Side-chain substitutions in a minibinder against a WYL domain-containing protein

The target is a WYL domain-containing protein from Lactobacillales, with the sequence: MSSSALRLLDLYQTLLAGATVSKATFAQKYEVNLRTIQRDLADIRDFITTNQLDLVLKYQADTKEYHFEGSNMSFGKADILALIKILLASRAFNSTETTKMCRLLLALLPTDEEKNELTRIIKNELSNYVPLQHKKALLSPLWDFSRYIERKQTLDILYTNQQGEQFDRTIIPQAIIFSDYYFYIVSYDVKKEQARFYRLDRILSWEPATTKISLTHKDRFEDGLLRKHIQYMTPGNLIKIKFEFTGILEAALDRFPNSKVLTQKENFAVLEVETMDNGAMMWLLSQGARVKVLAPQAFKAKMHQEIAKMLANYQ

The starting minibinder has the sequence: HNSNRPLSPGEKRRVAEEFTAQAQRLLREFAAVDAEHRRRGSEATKREMKRIKHALLQAFTDNHQAQRR

All structures and outcomes are computed rather than measured, so every effect on binding is a prediction.

The first mutant, p.Leu57Pro, is predicted to bind far worse than the starting design. Leu57, in the binder's second helix, rests against target Leu8, Tyr12 and Phe47, whereas the proline mutant cannot be placed reliably on the target. Proline lacks a backbone amide hydrogen, so it probably disturbs the helix as well as removing hydrophobic packing.

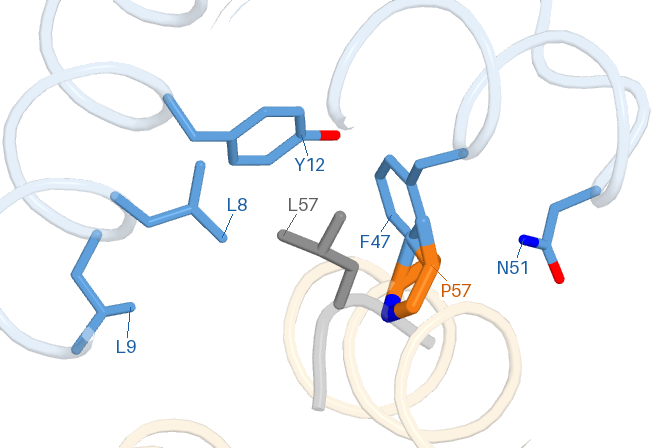
The p.Leu57Pro site, with the old side chain in gray, the new one in orange, and target Leu8, Leu9, Tyr12, Phe47 and Asn51 in blue. Throughout, dashed lines are the polar contacts of just the one model drawn; the text counts only contacts that most of the models share.

The substitution p.Lys50Arg leaves the binder's predicted hold on the target tighter. Lys50, in the second helix, forms a salt bridge with target Asp46. Arginine keeps it and adds a hydrogen bond to target Thr50, which binder His54 now also touches. The broader guanidinium group plausibly lets one side chain serve both partners, and the substitution is carried forward.

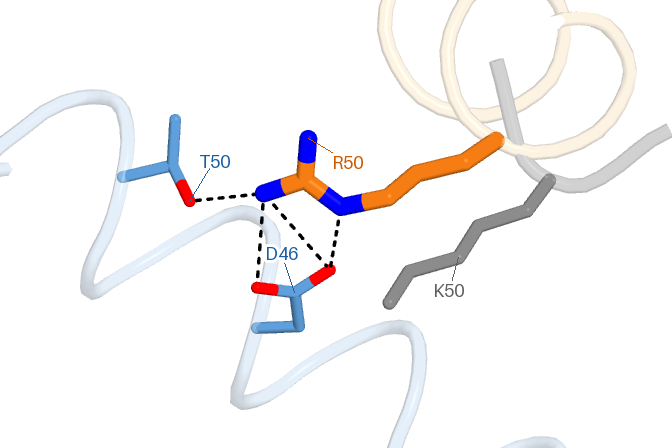
The p.Lys50Arg site beside target Asp46 and Thr50.

In the p.Leu57Asp mutant, predicted affinity falls far below that of the best design so far. The leucine's packing against target Leu8, Tyr12 and Phe47 gives way to a complex with no dependable arrangement. The likely cause is the cost of burying a carboxylate among hydrophobic side chains.

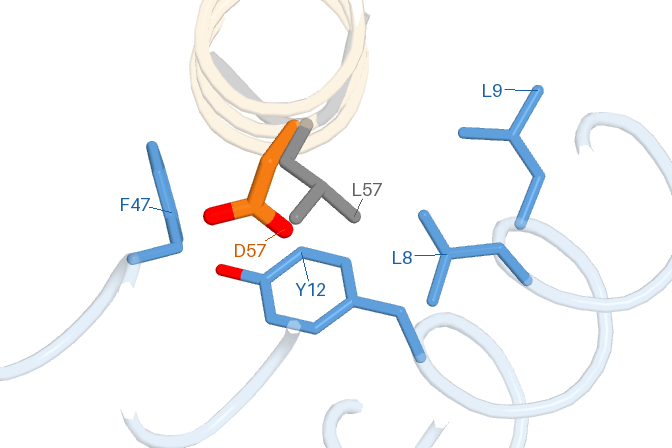
The p.Leu57Asp mutant laid onto the earlier design's pose, with target Leu8, Leu9, Tyr12 and Phe47.

With p.Phe60Ala and p.Arg68Thr, both in the second helix, the binder is predicted to grip the target far better. Phe60 lies against target Leu9, Tyr12 and Gln13, while alanine touches only Tyr12. Arg68 grazes target Ser74 and Pro110, and threonine makes no lasting contact. Binder Leu57 now also reaches target Ile44, suggesting that removal of the bulky ring lets the helix settle closer, although neither substitution is tested alone. Both are carried forward.

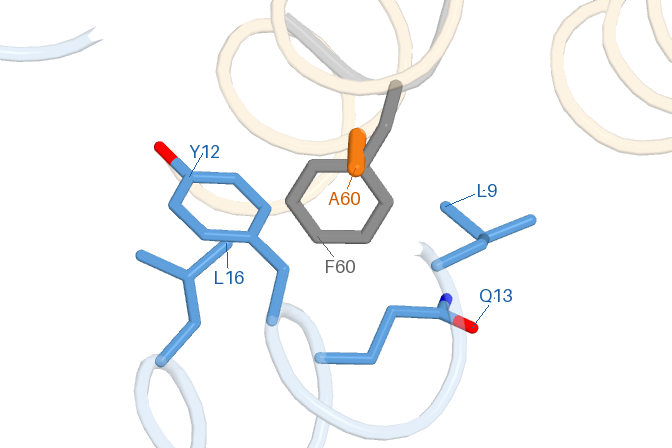
The p.Phe60Ala site with target Leu9, Tyr12, Gln13 and Leu16.

There is reason to expect that p.His1Trp makes binding neither stronger nor weaker. The position lies in the binder's N-terminal loop, where neither histidine nor tryptophan stays in contact with the target, so the larger ring appears to have nothing to act on. The substitution is not kept.

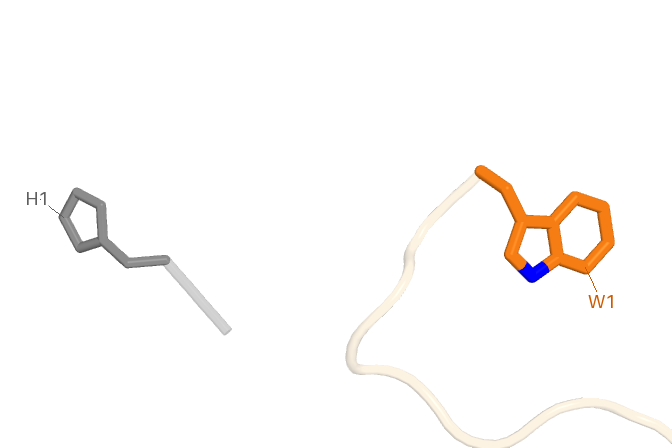
The p.His1Trp site, with the old binder laid onto the new pose and no target residue near enough to draw.

Combining p.Leu56Phe and p.Gln58Met yields a binder expected to grip the target far less firmly than the best design so far. In the second helix, Leu56 brushes target Ala5 and Leu9, and Gln58 leans on target Phe47. The mutant has no trustworthy bound arrangement from which to read new contacts. A ring at position 56 may crowd the interface, but the effects of the two substitutions cannot be separated.

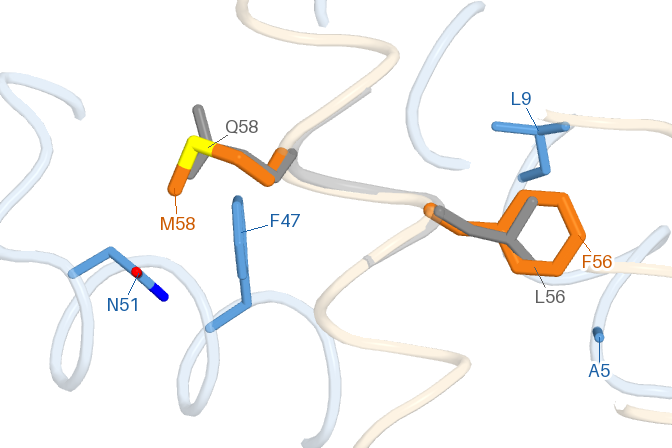
The p.Leu56Phe and p.Gln58Met mutant laid onto the earlier design's pose, with target Ala5, Leu9, Phe47 and Asn51.

Set against the best design so far, p.Leu57Ile is predicted to bind worse. Isoleucine retains contact with target Leu8, Tyr12 and Phe47 but loses Ile44. Binder Arg50 releases target Asp46 and Thr50, and binder Lys53 trades its salt bridge with target Asp43 for contacts with Ser4 and Ala5. Since the two side chains are isomers, shape seems to matter here as well as hydrophobicity.

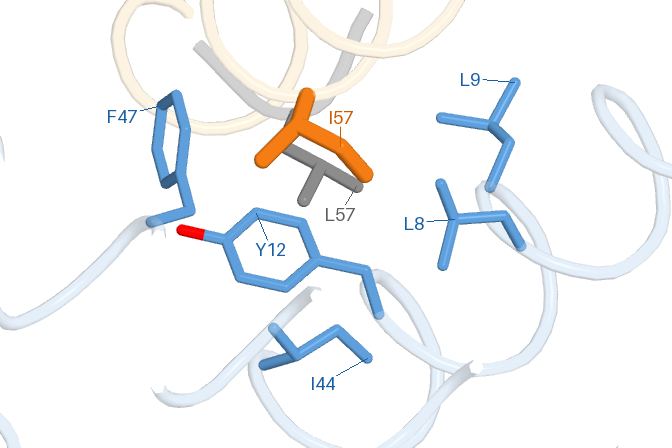
The p.Leu57Ile site among target Leu8, Leu9, Tyr12, Ile44 and Phe47.

The substitution p.Arg28Val leaves the modelled hold on the target about as it was. Neither residue at this first-helix position engages the target consistently, which may explain why losing the charge matters little. Arginine is retained.

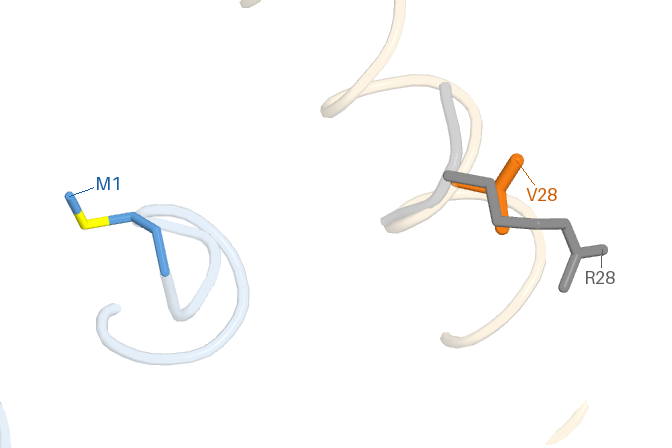
The p.Arg28Val site with target Met1.

For the mutant carrying p.Lys53Arg and p.His64Val in the second helix, computed affinity decreases relative to the best design so far. Like lysine, Arg53 meets target Leu8 and Asp43. It adds a salt bridge to target Asp40, hydrogen bonding to Ser4 and packing against Ala5, but also approaches the positive charge of target Arg7. Val64 preserves the histidine's contact with target Leu16, and binder Thr61 gains one with target Leu53. Meanwhile, binder Arg50 loses its links to target Asp46 and Thr50, and binder His54 its hydrogen bond to Asp46. Repulsion and these losses may outweigh the gains, though neither substitution can be blamed alone.

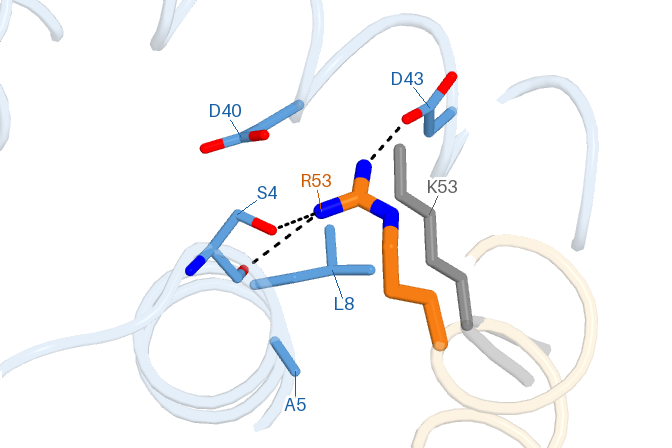
The p.Lys53Arg site with target Ser4, Ala5, Leu8, Asp40 and Asp43.

With p.Phe19Leu and p.Leu56Met, the binder is predicted to grip the target far worse. Phe19, in the first helix, rests on target Gln13, a contact that leucine does not sustain. Met56 sits more fully against target Ala5 and Leu9 than Leu56 does, yet binder Leu57 loses target Ile44. The missing ring, a longer side chain propping the helix away, or both could be responsible.

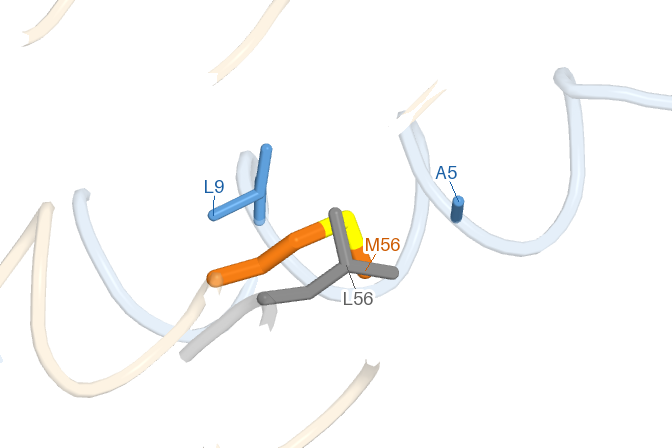
The p.Leu56Met site beside target Ala5 and Leu9.

The substitution p.His54Trp can be expected to make binding neither stronger nor weaker. His54, in the second helix, hydrogen-bonds to target Asp46 and lies against Asp46, Phe47 and Thr50, while tryptophan keeps only Phe47 and Thr50. Binder Arg50 loses its polar contacts, and binder Lys53 shifts from target Asp43 toward Ser4 and Ala5. The larger ring may offset the lost bonds, but the design keeps histidine.

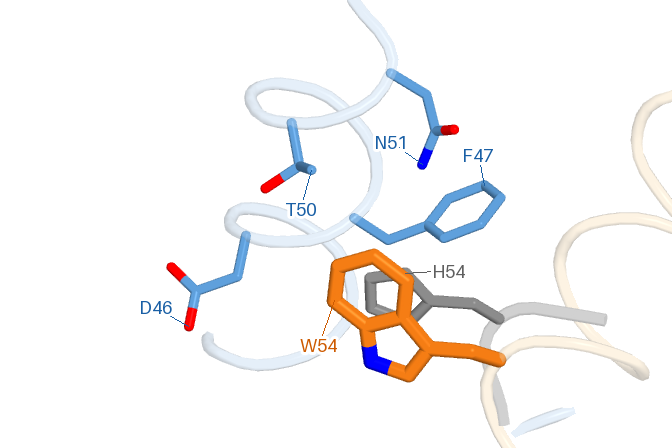
The p.His54Trp site with target Asp46, Phe47, Thr50 and Asn51.

Pairing p.Phe30Tyr with p.Leu57Phe yields a binder predicted to grip less firmly than the best design so far. In the first helix, Tyr30 keeps the phenylalanine's contact with target Ala5 and adds a hydrogen bond to Ser4. Binder Phe57 meets the same target residues as leucine. The contacts do not explain the decline, and either substitution could contribute.

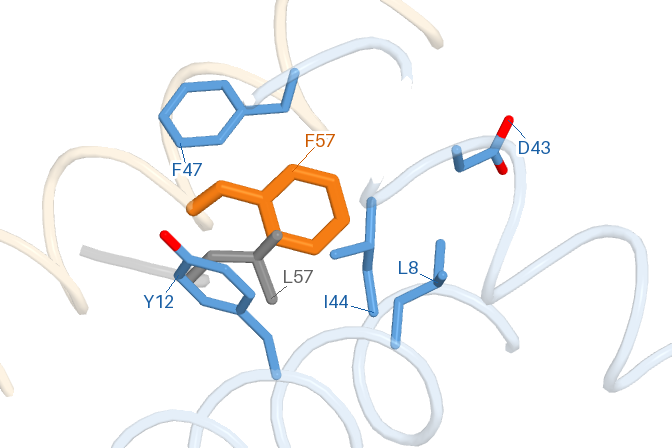
The p.Leu57Phe site among target Leu8, Tyr12, Asp43, Ile44 and Phe47.

Compared with the best design so far, p.Gln58Ile is predicted to be roughly equivalent. Isoleucine lies against target Phe47, as glutamine does. Binder Lys53 gains contact with target Ser4, while binder His54 and Leu57 lose packing against target Asp46 and Ile44, respectively. Added hydrophobicity here seems to bring no net benefit, and glutamine stays.

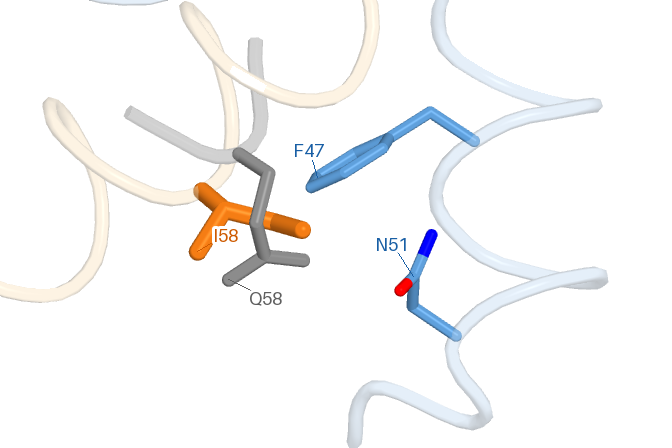
The p.Gln58Ile site beside target Phe47 and Asn51.

Together, p.His1Asn and p.Phe30Gln leave the predicted hold on the target far looser. Binder position 1 remains without a stable partner, while Gln30 keeps the contact with target Ala5 and adds Ser2. Since position 1 also tolerates tryptophan, loss of the Phe30 ring is the likelier cause, although it is not isolated. A polar amide may be a poor replacement for that hydrophobic surface, even where contact persists.

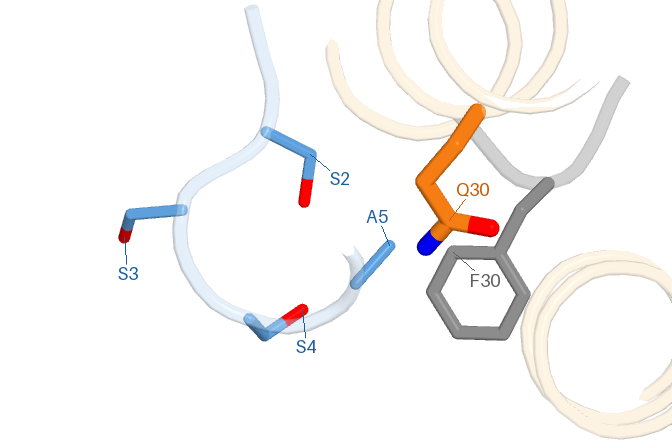
The p.Phe30Gln site with target Ser2, Ser3, Ser4 and Ala5.

In the mutant with p.Asn2Asp and p.His54Phe, predicted affinity about matches that of the best design so far. Binder loop position 2 has no regular target partner before or after. Phe54 lies against target Asp46 and Phe47, without the histidine's hydrogen bond or its contact with Thr50. The salt bridge to target Asp43 passes from binder Lys53 to Arg50, which releases Thr50, and binder Leu57 loses target Ile44. New contacts from binder Phe30 and Lys53 to target Ser3 and Ser4, respectively, may help balance these losses. Neither substitution is kept.

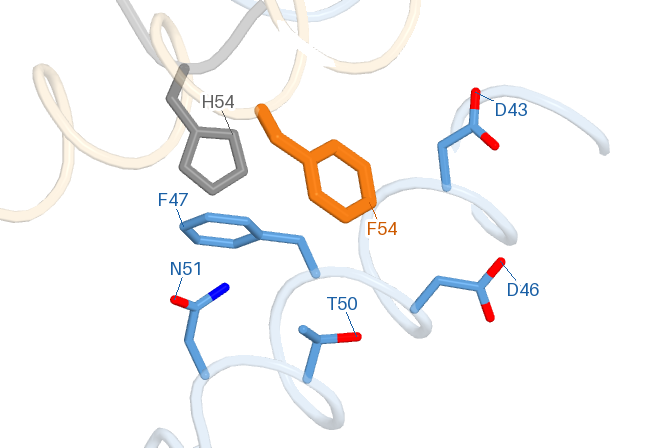
The p.His54Phe site with target Asp43, Asp46, Phe47, Thr50 and Asn51.

With the reversion p.Arg50Lys, the binder is expected to grip the target about the same. Arginine bonds to target Asp46 and Thr50, whereas lysine now finds no lasting partner. Binder His54 also loses Asp46, and binder Lys53 moves from target Asp43 to Ser4 and Ala5. The contacts do not make clear why so little changes, but the earlier advantage of arginine may depend on the surrounding sequence, which now includes Ala60 and Thr68. Arg50 is retained.

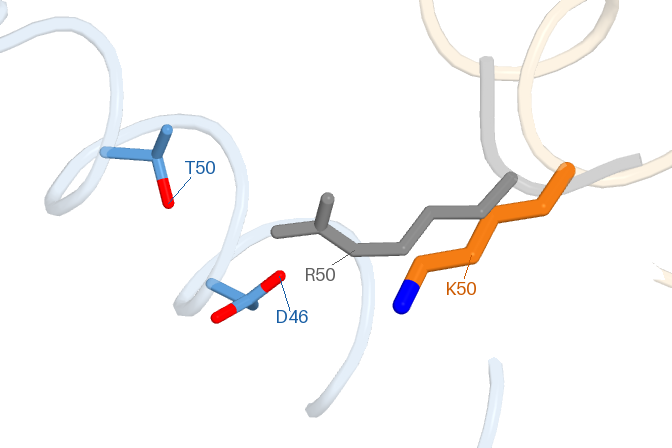
The p.Arg50Lys site beside target Asp46 and Thr50.

There is reason to expect that p.His54Met with p.Leu57Tyr makes binding far weaker. Met54 gives up the histidine's contacts with target Asp46 and Thr50 and only skims Phe47. Tyr57 keeps target Tyr12, Ile44 and Phe47 but loses Leu8. Binder Arg50 also loses its polar contacts, although binder Phe30 and Thr61 gain target Ser2 and Leu53, respectively. A bulky, hydroxyl-bearing ring may fit the leucine's site poorly, and the absence of a ring at position 54 may add to the cost.

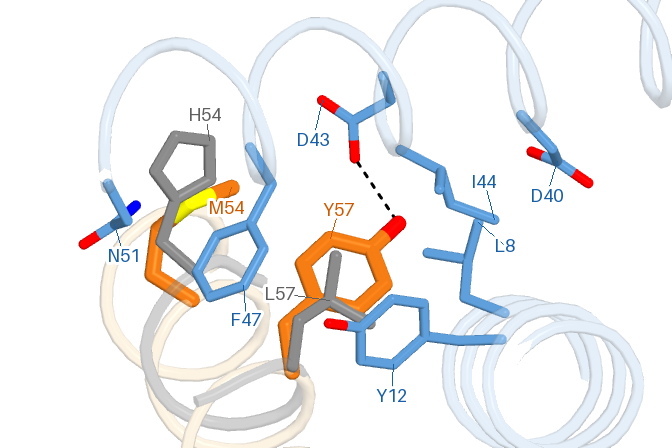
The p.His54Met and p.Leu57Tyr sites with target Leu8, Tyr12, Asp40, Asp43, Ile44, Phe47 and Asn51.

The best design overall carries p.Lys50Arg, p.Phe60Ala and p.Arg68Thr. It is predicted to bind far better than the starting design, and its interface is modelled with confidence.

Its sequence is: HNSNRPLSPGEKRRVAEEFTAQAQRLLREFAAVDAEHRRRGSEATKREMRRIKHALLQAATDNHQAQTR

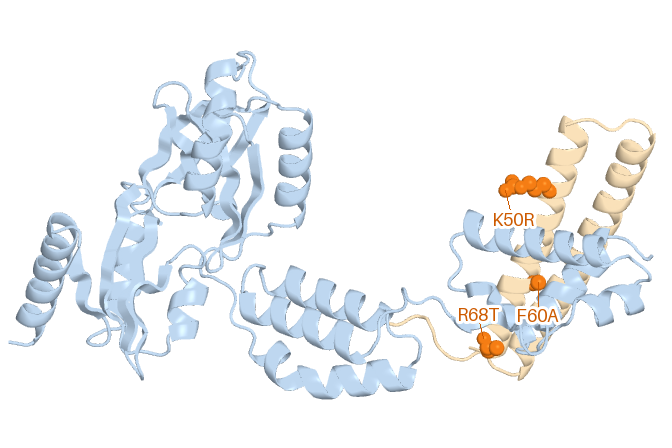
The whole final complex, with the target in pale blue, the binder in pale orange, and the side chains changed by p.Lys50Arg, p.Phe60Ala and p.Arg68Thr as orange spheres.

The predictions favor a binder whose second helix sets Leu57 into the hydrophobic patch of target Leu8, Tyr12, Ile44 and Phe47. Nearby they favor a small residue at position 60, on the evidence of alanine introduced together with Thr68. Binder Thr61 hydrogen-bonds to target Tyr12, and binder His64 rests on target Leu16. Basic side chains at positions 50 and 53 complement target Asp46 and Asp43, with arginine at least as good as lysine at 50 and lysine the safer choice at 53. Against target Phe47, position 54 accepts histidine, tryptophan or phenylalanine, and position 58 glutamine or isoleucine. The substitutions tried at binder positions 1, 2 and 28 offer no predicted gain. Paired mutants suggest keeping Phe19 and Phe30 in the first helix and avoiding longer or bulkier residues at position 56. Most clearly, the predictions favor avoiding proline, a negative charge or beta-branching at position 57, and more tentatively an aromatic ring there.